# Side-chain swaps in a nanobody against a DUF4258 domain-containing protein

The target was a DUF4258 domain-containing protein from Bacillaceae: MMVLYSLHAKQRMNLRVISETEIKNALEHGRVIKTQEDGCIVVHHNRVRVVFAINQQQVTIVTVMPDKAFEKQVKRLAKKEKLTMKQATKKLKDIA

The starting nanobody, numbered sequentially along its chain, was: EVQLVESGGGLVQAGGSLRLSCVASGIGFNLYNMAWYRQPPGNERDWVATIYDDILMYADSVKGRFTVSRDNAKNTLYLQMNSLEPEDTATYYCWDFFKDIWGQGTLVTVSS

Structure prediction before any mutation:
Amino acid sequence: MMVLYSLHAKQRMNLRVISETEIKNALEHGRVIKTQEDGCIVVHHNRVRVVFAINQQQVTIVTVMPDKAFEKQVKRLAKKEKLTMKQATKKLKDIA
Amino acid sequence: EVQLVESGGGLVQAGGSLRLSCVASGIGFNLYNMAWYRQPPGNERDWVATIYDDILMYADSVKGRFTVSRDNAKNTLYLQMNSLEPEDTATYYCWDFFKDIWGQGTLVTVSS
């Protein structure tokens, strides 16, 4: 199966330190939260949410976002230890 | 290893109905991310339907006539085909699209 990433999705993955492995795990093992009016599907798995569309044999990743609770922890750690958001995210991923 | 076996194909008159089964076997396998394809004689495989979790998608040519369902207790995916037309004649395959596993197919022939 082919997984395509929109430019927006790639930018969000980089900004939020979300890997292709995390996205593929969410597609296969995640919980569907909702379907949007345009037919896109939202899944949640671990610390990520993925918005994507299925078209026959192709999956297009529209956007990705971290879980809100995880983001609050990242903000707290970044402030406490004077880290960038990326640095704090990587640190919390390793601990969790 | 995971195996998919389709059954339920046969000869049916136009306007009739058939129910296809796709039985899955193997360790750690589930039927949440599956598709049905069909290959008409002398042609390429065509997409028929997809089930992602409980979300169902159908090709326009079968919408309203075909229904996909899943029985997890029996590890079986079903394709209910109603109002069959001669153009539905094909070998029907189930496919696990994350594992990229195909069944061997079951032949459906619709006579006029």
């Amino acid at each position: 199966m082919m997984v395509l990433y929109s430019l927006h999705a790639k930018q969000r993955m980089n900004l939020r330190v979300i890997s292709e492995t995390e996205i593929k795990n969410a597609l296969e093992h995640g919980r569907v939260i909702k379907t949007q009016e345009d037919g896109c599907i939202v899944v949640h798995h671990n610390r990520v949410r993925v918005v994507f569309a299925i078209n026959q044999q192709q999956v297009t990743i529209v956007t990705v976002m971290p879980d809100k609770a995880f983001e609050k922890q990242v903000k707290r750690l970044a402030k406490k230890e004077k880290l960038t958001m990326k640095q704090a995210t990587k640190k919390l991923k390793d601990i969790a | 290893e995971v195996q998919l076996v389709e059954s339920g194909g046969g000869l049916v008159q136009a306007g009739g109905s058939l129910r296809l089964s796709c039985v899955a076997s193997g360790i750690g396998f589930n039927l949440y991310n599956m598709a049905w394809y069909r290959q008409p004689p002398g042609n390429e495989r065509d997409w028929v339907a997809t089930i992602y979790d409980d979300i169902l998608m159908y090709a326009d040519s079968v919408k309203g006539r075909f229904t996909v369902s899943r029985d997890n207790a029996k590890n079986t995916l079903y394709l209910q085909m109603n109002s069959l037309e001669p153009e539905d004649t094909a070998t029907y395959y189930c496919w696990d699209f994350f594992k990229d596993i195909w069944g061997q197919g079951t032949l459906v022939t619709v006579s006029s």

All structures and effects described here were computed rather than measured, and real binding may differ.

Design 1. The nanobody swaps M57→E and K99→H were predicted to weaken binding greatly. M57, in CDR2, had rested against target I54, and K99, in CDR3, had formed a salt bridge with target E28. The variant could not be placed reliably on the target. A charge beside a hydrophobic residue, the loss of the ion pair, or both could have been responsible.

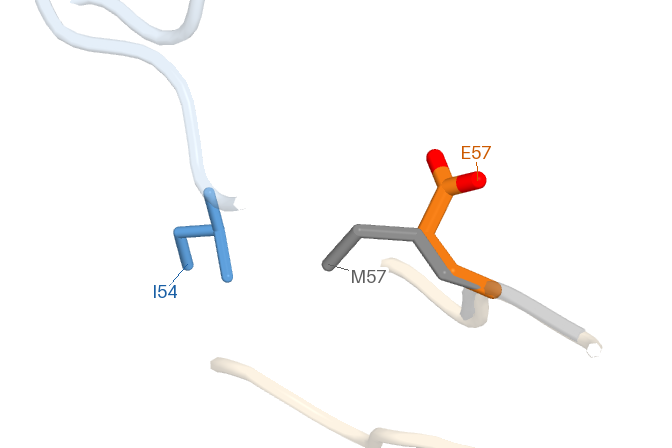
M57→E is overlaid on the earlier design's pose near target I54, with the old side chain gray, the new one orange and the target blue. In every panel, a dashed line is a polar contact in that particular model; some don't hold up in repeat predictions, and the text doesn't count them.

Design 2. With G28→I and Y32→K in CDR1, the modelled interface improved, and this became the running best. Binder position 28 made no lasting contact before or after. Y32 had made none either, but K32 lay against target E28 and hydrogen-bonded to the backbone of target G30. A long, positive side chain suits that setting, making lysine the likelier contributor, though neither swap was tried alone.

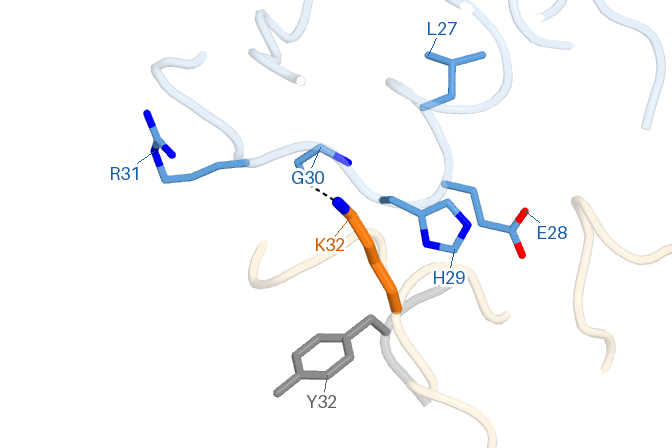
Y32→K is shown beside target residues L27 to R31.

Design 3. The CDR1 pair K32→H and N33→H came out behind in the prediction. H33 leaned on target E28, which N33 had only grazed, but H32 lost lysine's contacts with target E28 and G30. Histidine, shorter and mostly uncharged, probably could not do the same job.

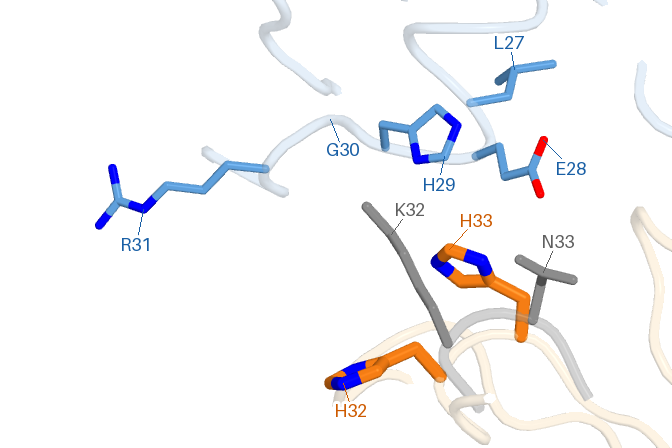
K32→H and N33→H are shown with target L27 to R31.

Design 4. The modelled interface deteriorated sharply with I28→G and K32→V. Binder position 28 again had no stable contact in either form, while the short, nonpolar valine gave up target E28 and the hydrogen bond to target G30. Binder F98 also parted from target V59.

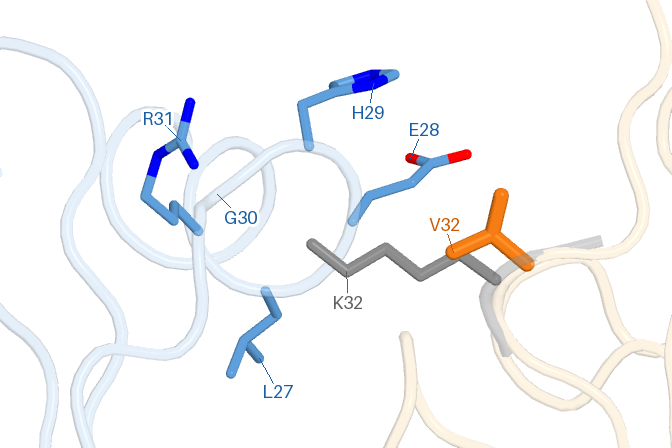
K32→V appears alongside target L27 to R31.

Design 5. Combining F29→Y with K32→V was predicted to weaken binding greatly. Neither ring at binder position 29 engaged the target, and valine again lost lysine's contacts. Two large setbacks sharing K32→V pointed toward the lysine as important, although each included a second swap.

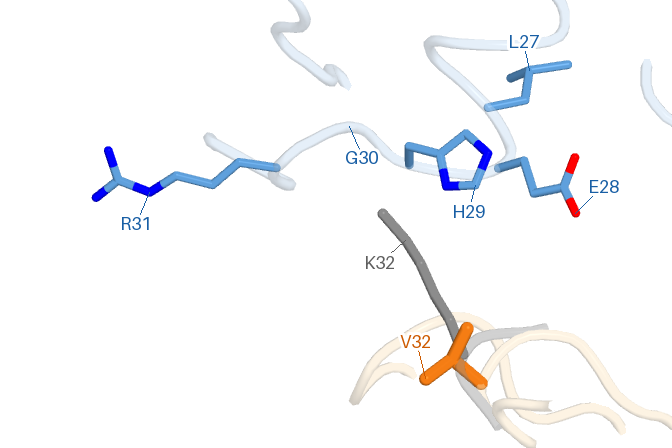
K32→V is drawn with the target stretch from L27 to R31.

Design 6. The single CDR3 swap D100→N left the prediction about level and was not kept. Aspartate had no persistent partner, and asparagine merely brushed target M1, so the charge here seemed to matter little.

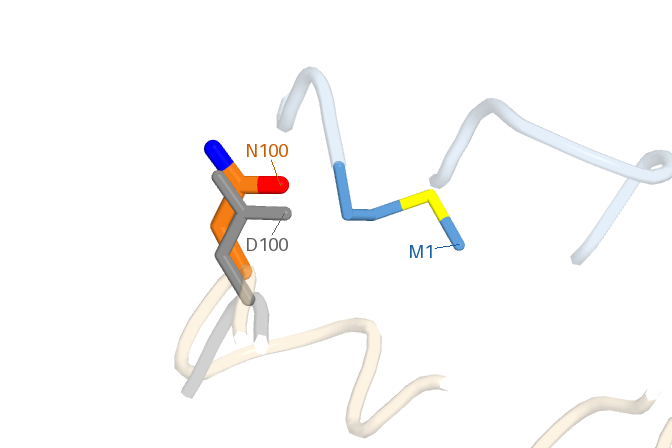
D100→N is shown near target M1.

Design 7. Swapping K32→Y and D53→L put the nanobody far behind in the prediction. K32 had engaged target E28 and G30, and D53, in CDR2, had touched target V32. Leucine might seem a natural partner for valine, but no dependable binding arrangement emerged, and its effect could not be separated from the loss of lysine.

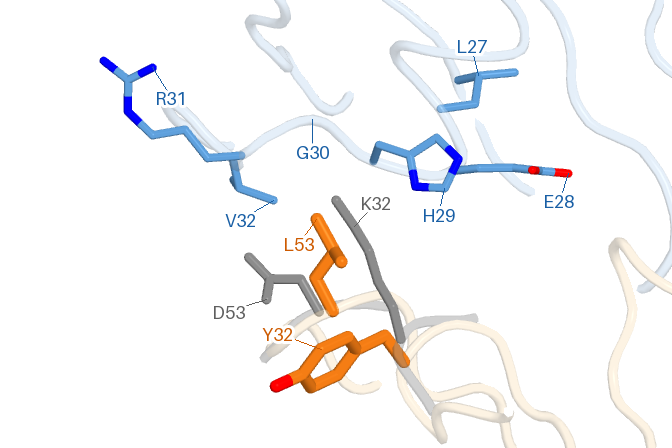
K32→Y and D53→L are shown with target L27 to V32.

Design 8. With Y52→M in CDR2 and F98→S in CDR3, the modelled interface deteriorated severely. Binder Y52 had nestled among target L27, V32, I41, V43, F52 and I54 while hydrogen-bonding to the L27 backbone. Binder F98 had met target L27 and V59. The variant's placement was uncertain, plausibly because removing both rings took away much of the hydrophobic contact.

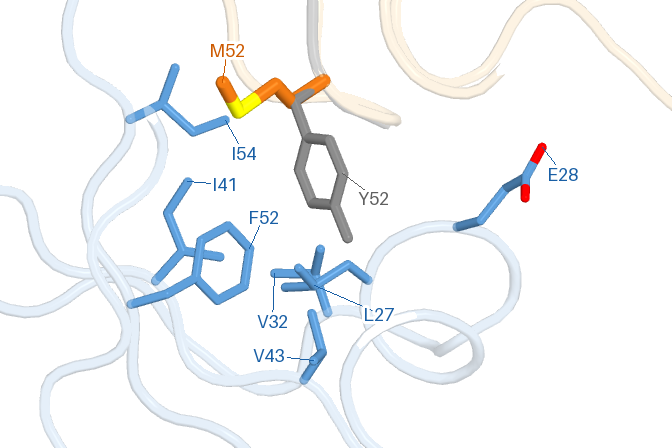
Y52→M is overlaid on the earlier design's pose among target L27, E28, V32, I41, V43, F52 and I54.

Design 9. The single CDR1 swap N33→F was predicted to strengthen binding greatly, giving a new running best. Asparagine had only skimmed target E28, whereas phenylalanine settled against target I54 and V59. Nearby, binder F97 gained target V3 and V59, binder F98 let go of V59, and binder W95 traded target M1 for Q57. The gain belonged to this swap, probably because a nonpolar ring covered hydrophobic strand residues that the small amide had not reached.

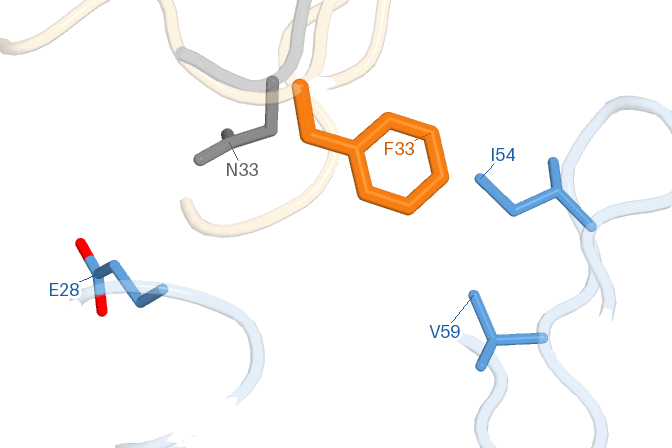
N33→F is shown with target E28, I54 and V59.

Design 10. The CDR3 pair F98→S and D100→W came out far behind in the prediction. In the running best, F98 touched target M1, L27 and E28, and D100 now hydrogen-bonded to the M1 backbone. Serine kept only E28, and binder F97 lost target M1 and V3. Tryptophan lay against target M1 and M2 without that hydrogen bond, apparently too little to repay the losses.

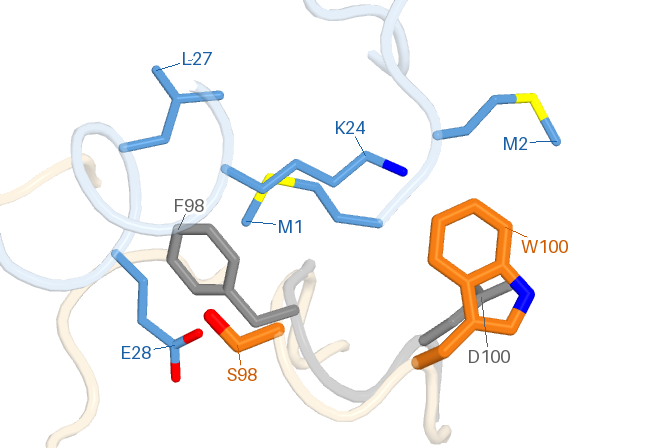
F98→S and D100→W appear with target M1, M2, K24, L27 and E28.

Design 11. Together, K32→Q and D100→V were predicted to weaken binding. Glutamine made only glancing contact with target L27, E28 and G30, while valine touched target M1 without bonding to its backbone. Binder W95 and W102 also lost target Q57. The missing hydrogen bonds offered a plausible explanation, with each swap's share unresolved.

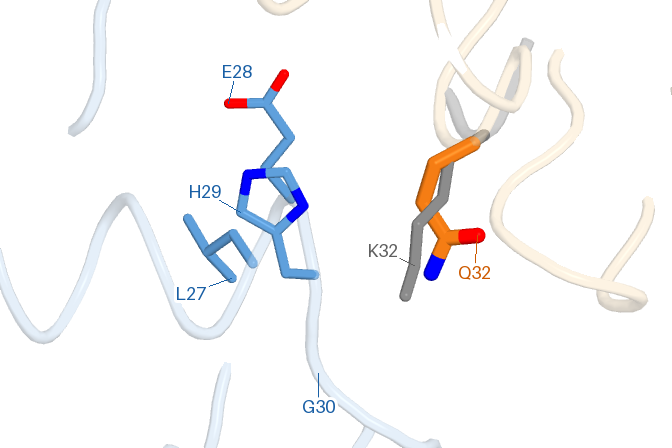
K32→Q is shown beside target L27 to G30.

Design 12. After the CDR3 swaps W95→T and F98→I, the modelled interface deteriorated sharply. The small threonine lost tryptophan's contact with target Q57, binder W102 lost Q57 too, and binder F97 lost target V3. Isoleucine still reached target M1, L27 and E28, so any cost of replacing the flat ring with a branched chain was not evident from its partners.

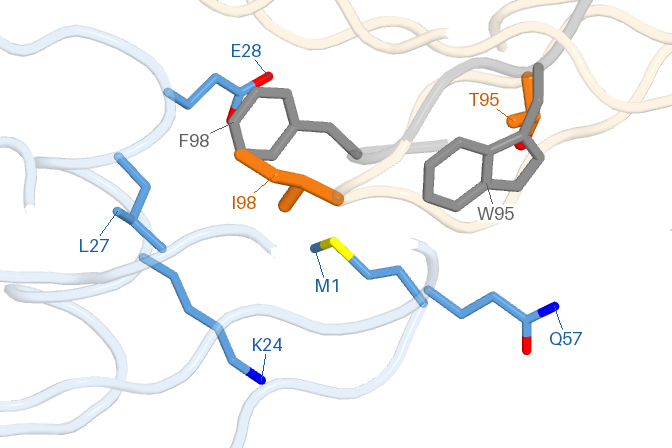
F98→I and W95→T are drawn with target M1, K24, L27, E28 and Q57.

Design 13. On its own, F98→E came out behind in the prediction. Glutamate gave up target M1 and L27 and brought a negative charge close to target E28. Lost hydrophobic contact and repulsion likely outweighed a new hydrogen bond from binder T50 to the backbone of target Q56.

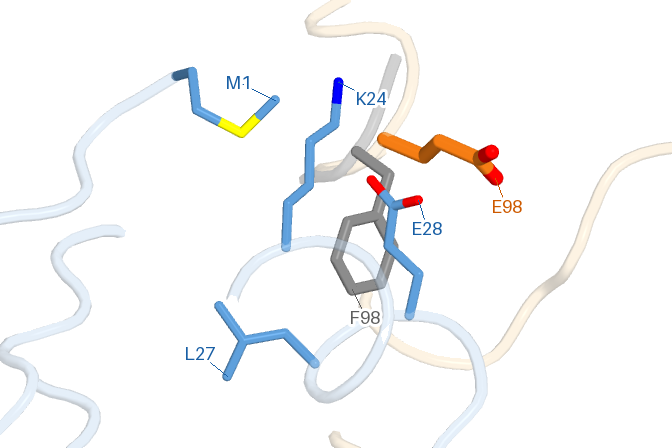
F98→E is shown with target M1, K24, L27 and E28.

Design 14. Pairing W95→T with D100→M left predicted binding about unchanged, and the running best stood. Threonine scarcely reached target Q57, and methionine replaced the hydrogen bond to target M1 with simple contact. Binder F33 and A35 met Q57 as binder Y37 and W102 ceased to rest on it, and binder T50 bonded to the target Q56 backbone. This rearrangement may have compensated. The tolerance of W95→T here also cast suspicion on F98→I in design 12.

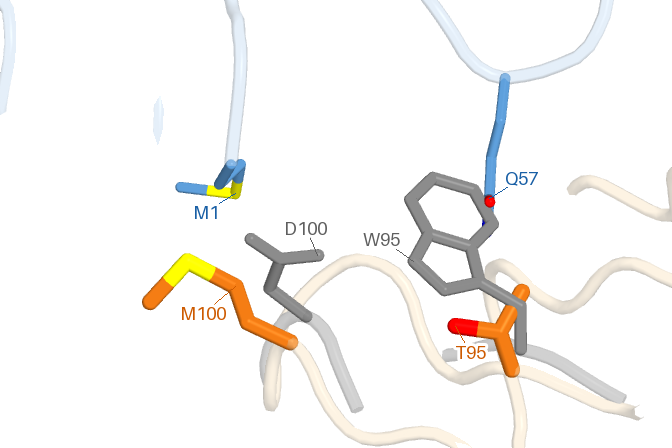
D100→M and W95→T appear with target M1 and Q57.

Design 15. The swap D100→N, now made with F33 present, finished roughly even in the prediction and was not carried forward. Asparagine stayed against target M1 but lost the backbone hydrogen bond, suggesting that this bond contributed little.

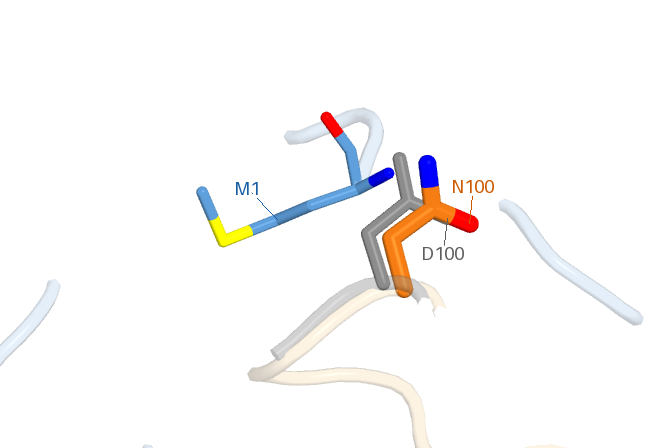
D100→N is drawn beside target M1.

Design 16. The combination of Y52→W and F98→E was predicted to weaken binding greatly. No reliable placement remained from which to read new contacts. F98→E alone had cost less, so the bulkier tryptophan probably added harm, perhaps by fitting poorly into the target's hydrophobic patch and lacking tyrosine's hydroxyl for the target L27 backbone.

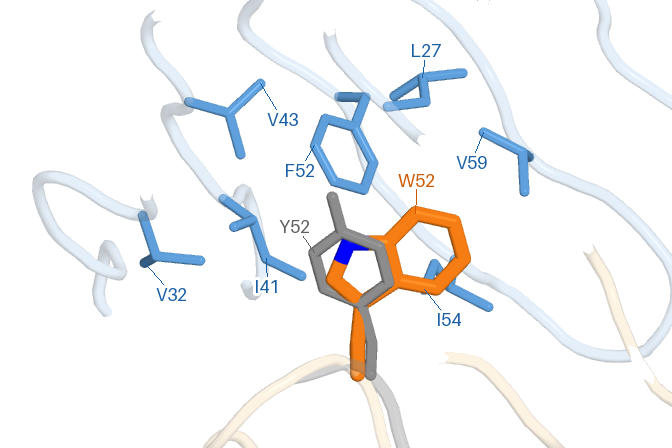
Y52→W is shown among target L27, V32, I41, V43, F52, I54 and V59.

Design 17. With F98→Y alone, the modelled interface deteriorated greatly. Tyrosine kept contact with target L27 and E28 and hydrogen-bonded to their backbones, but lost target M1. Accommodating the hydroxyl may have displaced the ring, though the contacts did not explain so large a setback.

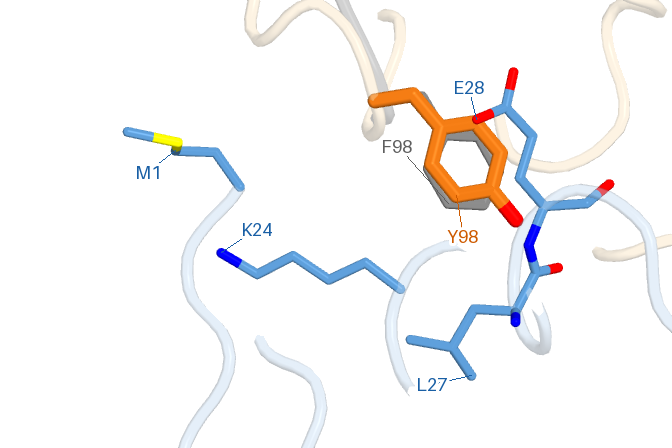
F98→Y appears with target M1, K24, L27 and E28.

The best overall was design 9, which carried G28→I, Y32→K and N33→F. It came out far ahead of the start, with a confidently predicted interface: EVQLVESGGGLVQAGGSLRLSCVASGIIFNLKFMAWYRQPPGNERDWVATIYDDILMYADSVKGRFTVSRDNAKNTLYLQMNSLEPEDTATYYCWDFFKDIWGQGTLVTVSS

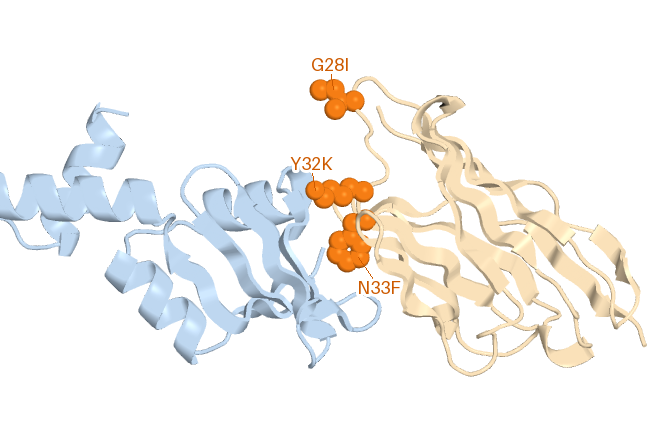
The final complex is shown with the target pale blue, the binder pale orange and the side chains that differ from the start as orange spheres.

For this target, the predictions favored aromatic side chains on its hydrophobic surface, supported by polar contacts nearby. The clearest case was phenylalanine at binder position 33, against target I54 and V59. They also favored tyrosine at binder position 52, combining broad hydrophobic contact with a hydrogen bond to the target L27 backbone, and lysine at binder position 32, reaching target E28 and G30, although the evidence for both came from paired swaps. At binder position 98 they preferred phenylalanine against target M1, L27 and E28, and even tyrosine was a poor substitute.

Binder M57 and F97 added hydrophobic contact, and framework residues Y37 and W47 met target Q57 and Q56, but none of these was tested alone. Binder position 100 tolerated asparagine, and W95 could be replaced in one pairing. The predictions argued against an acidic side chain beside target E28, against replacing binder K32, Y52 or F98, and against assuming that extra hydrogen bonds would repay the loss of a well-seated hydrophobic contact.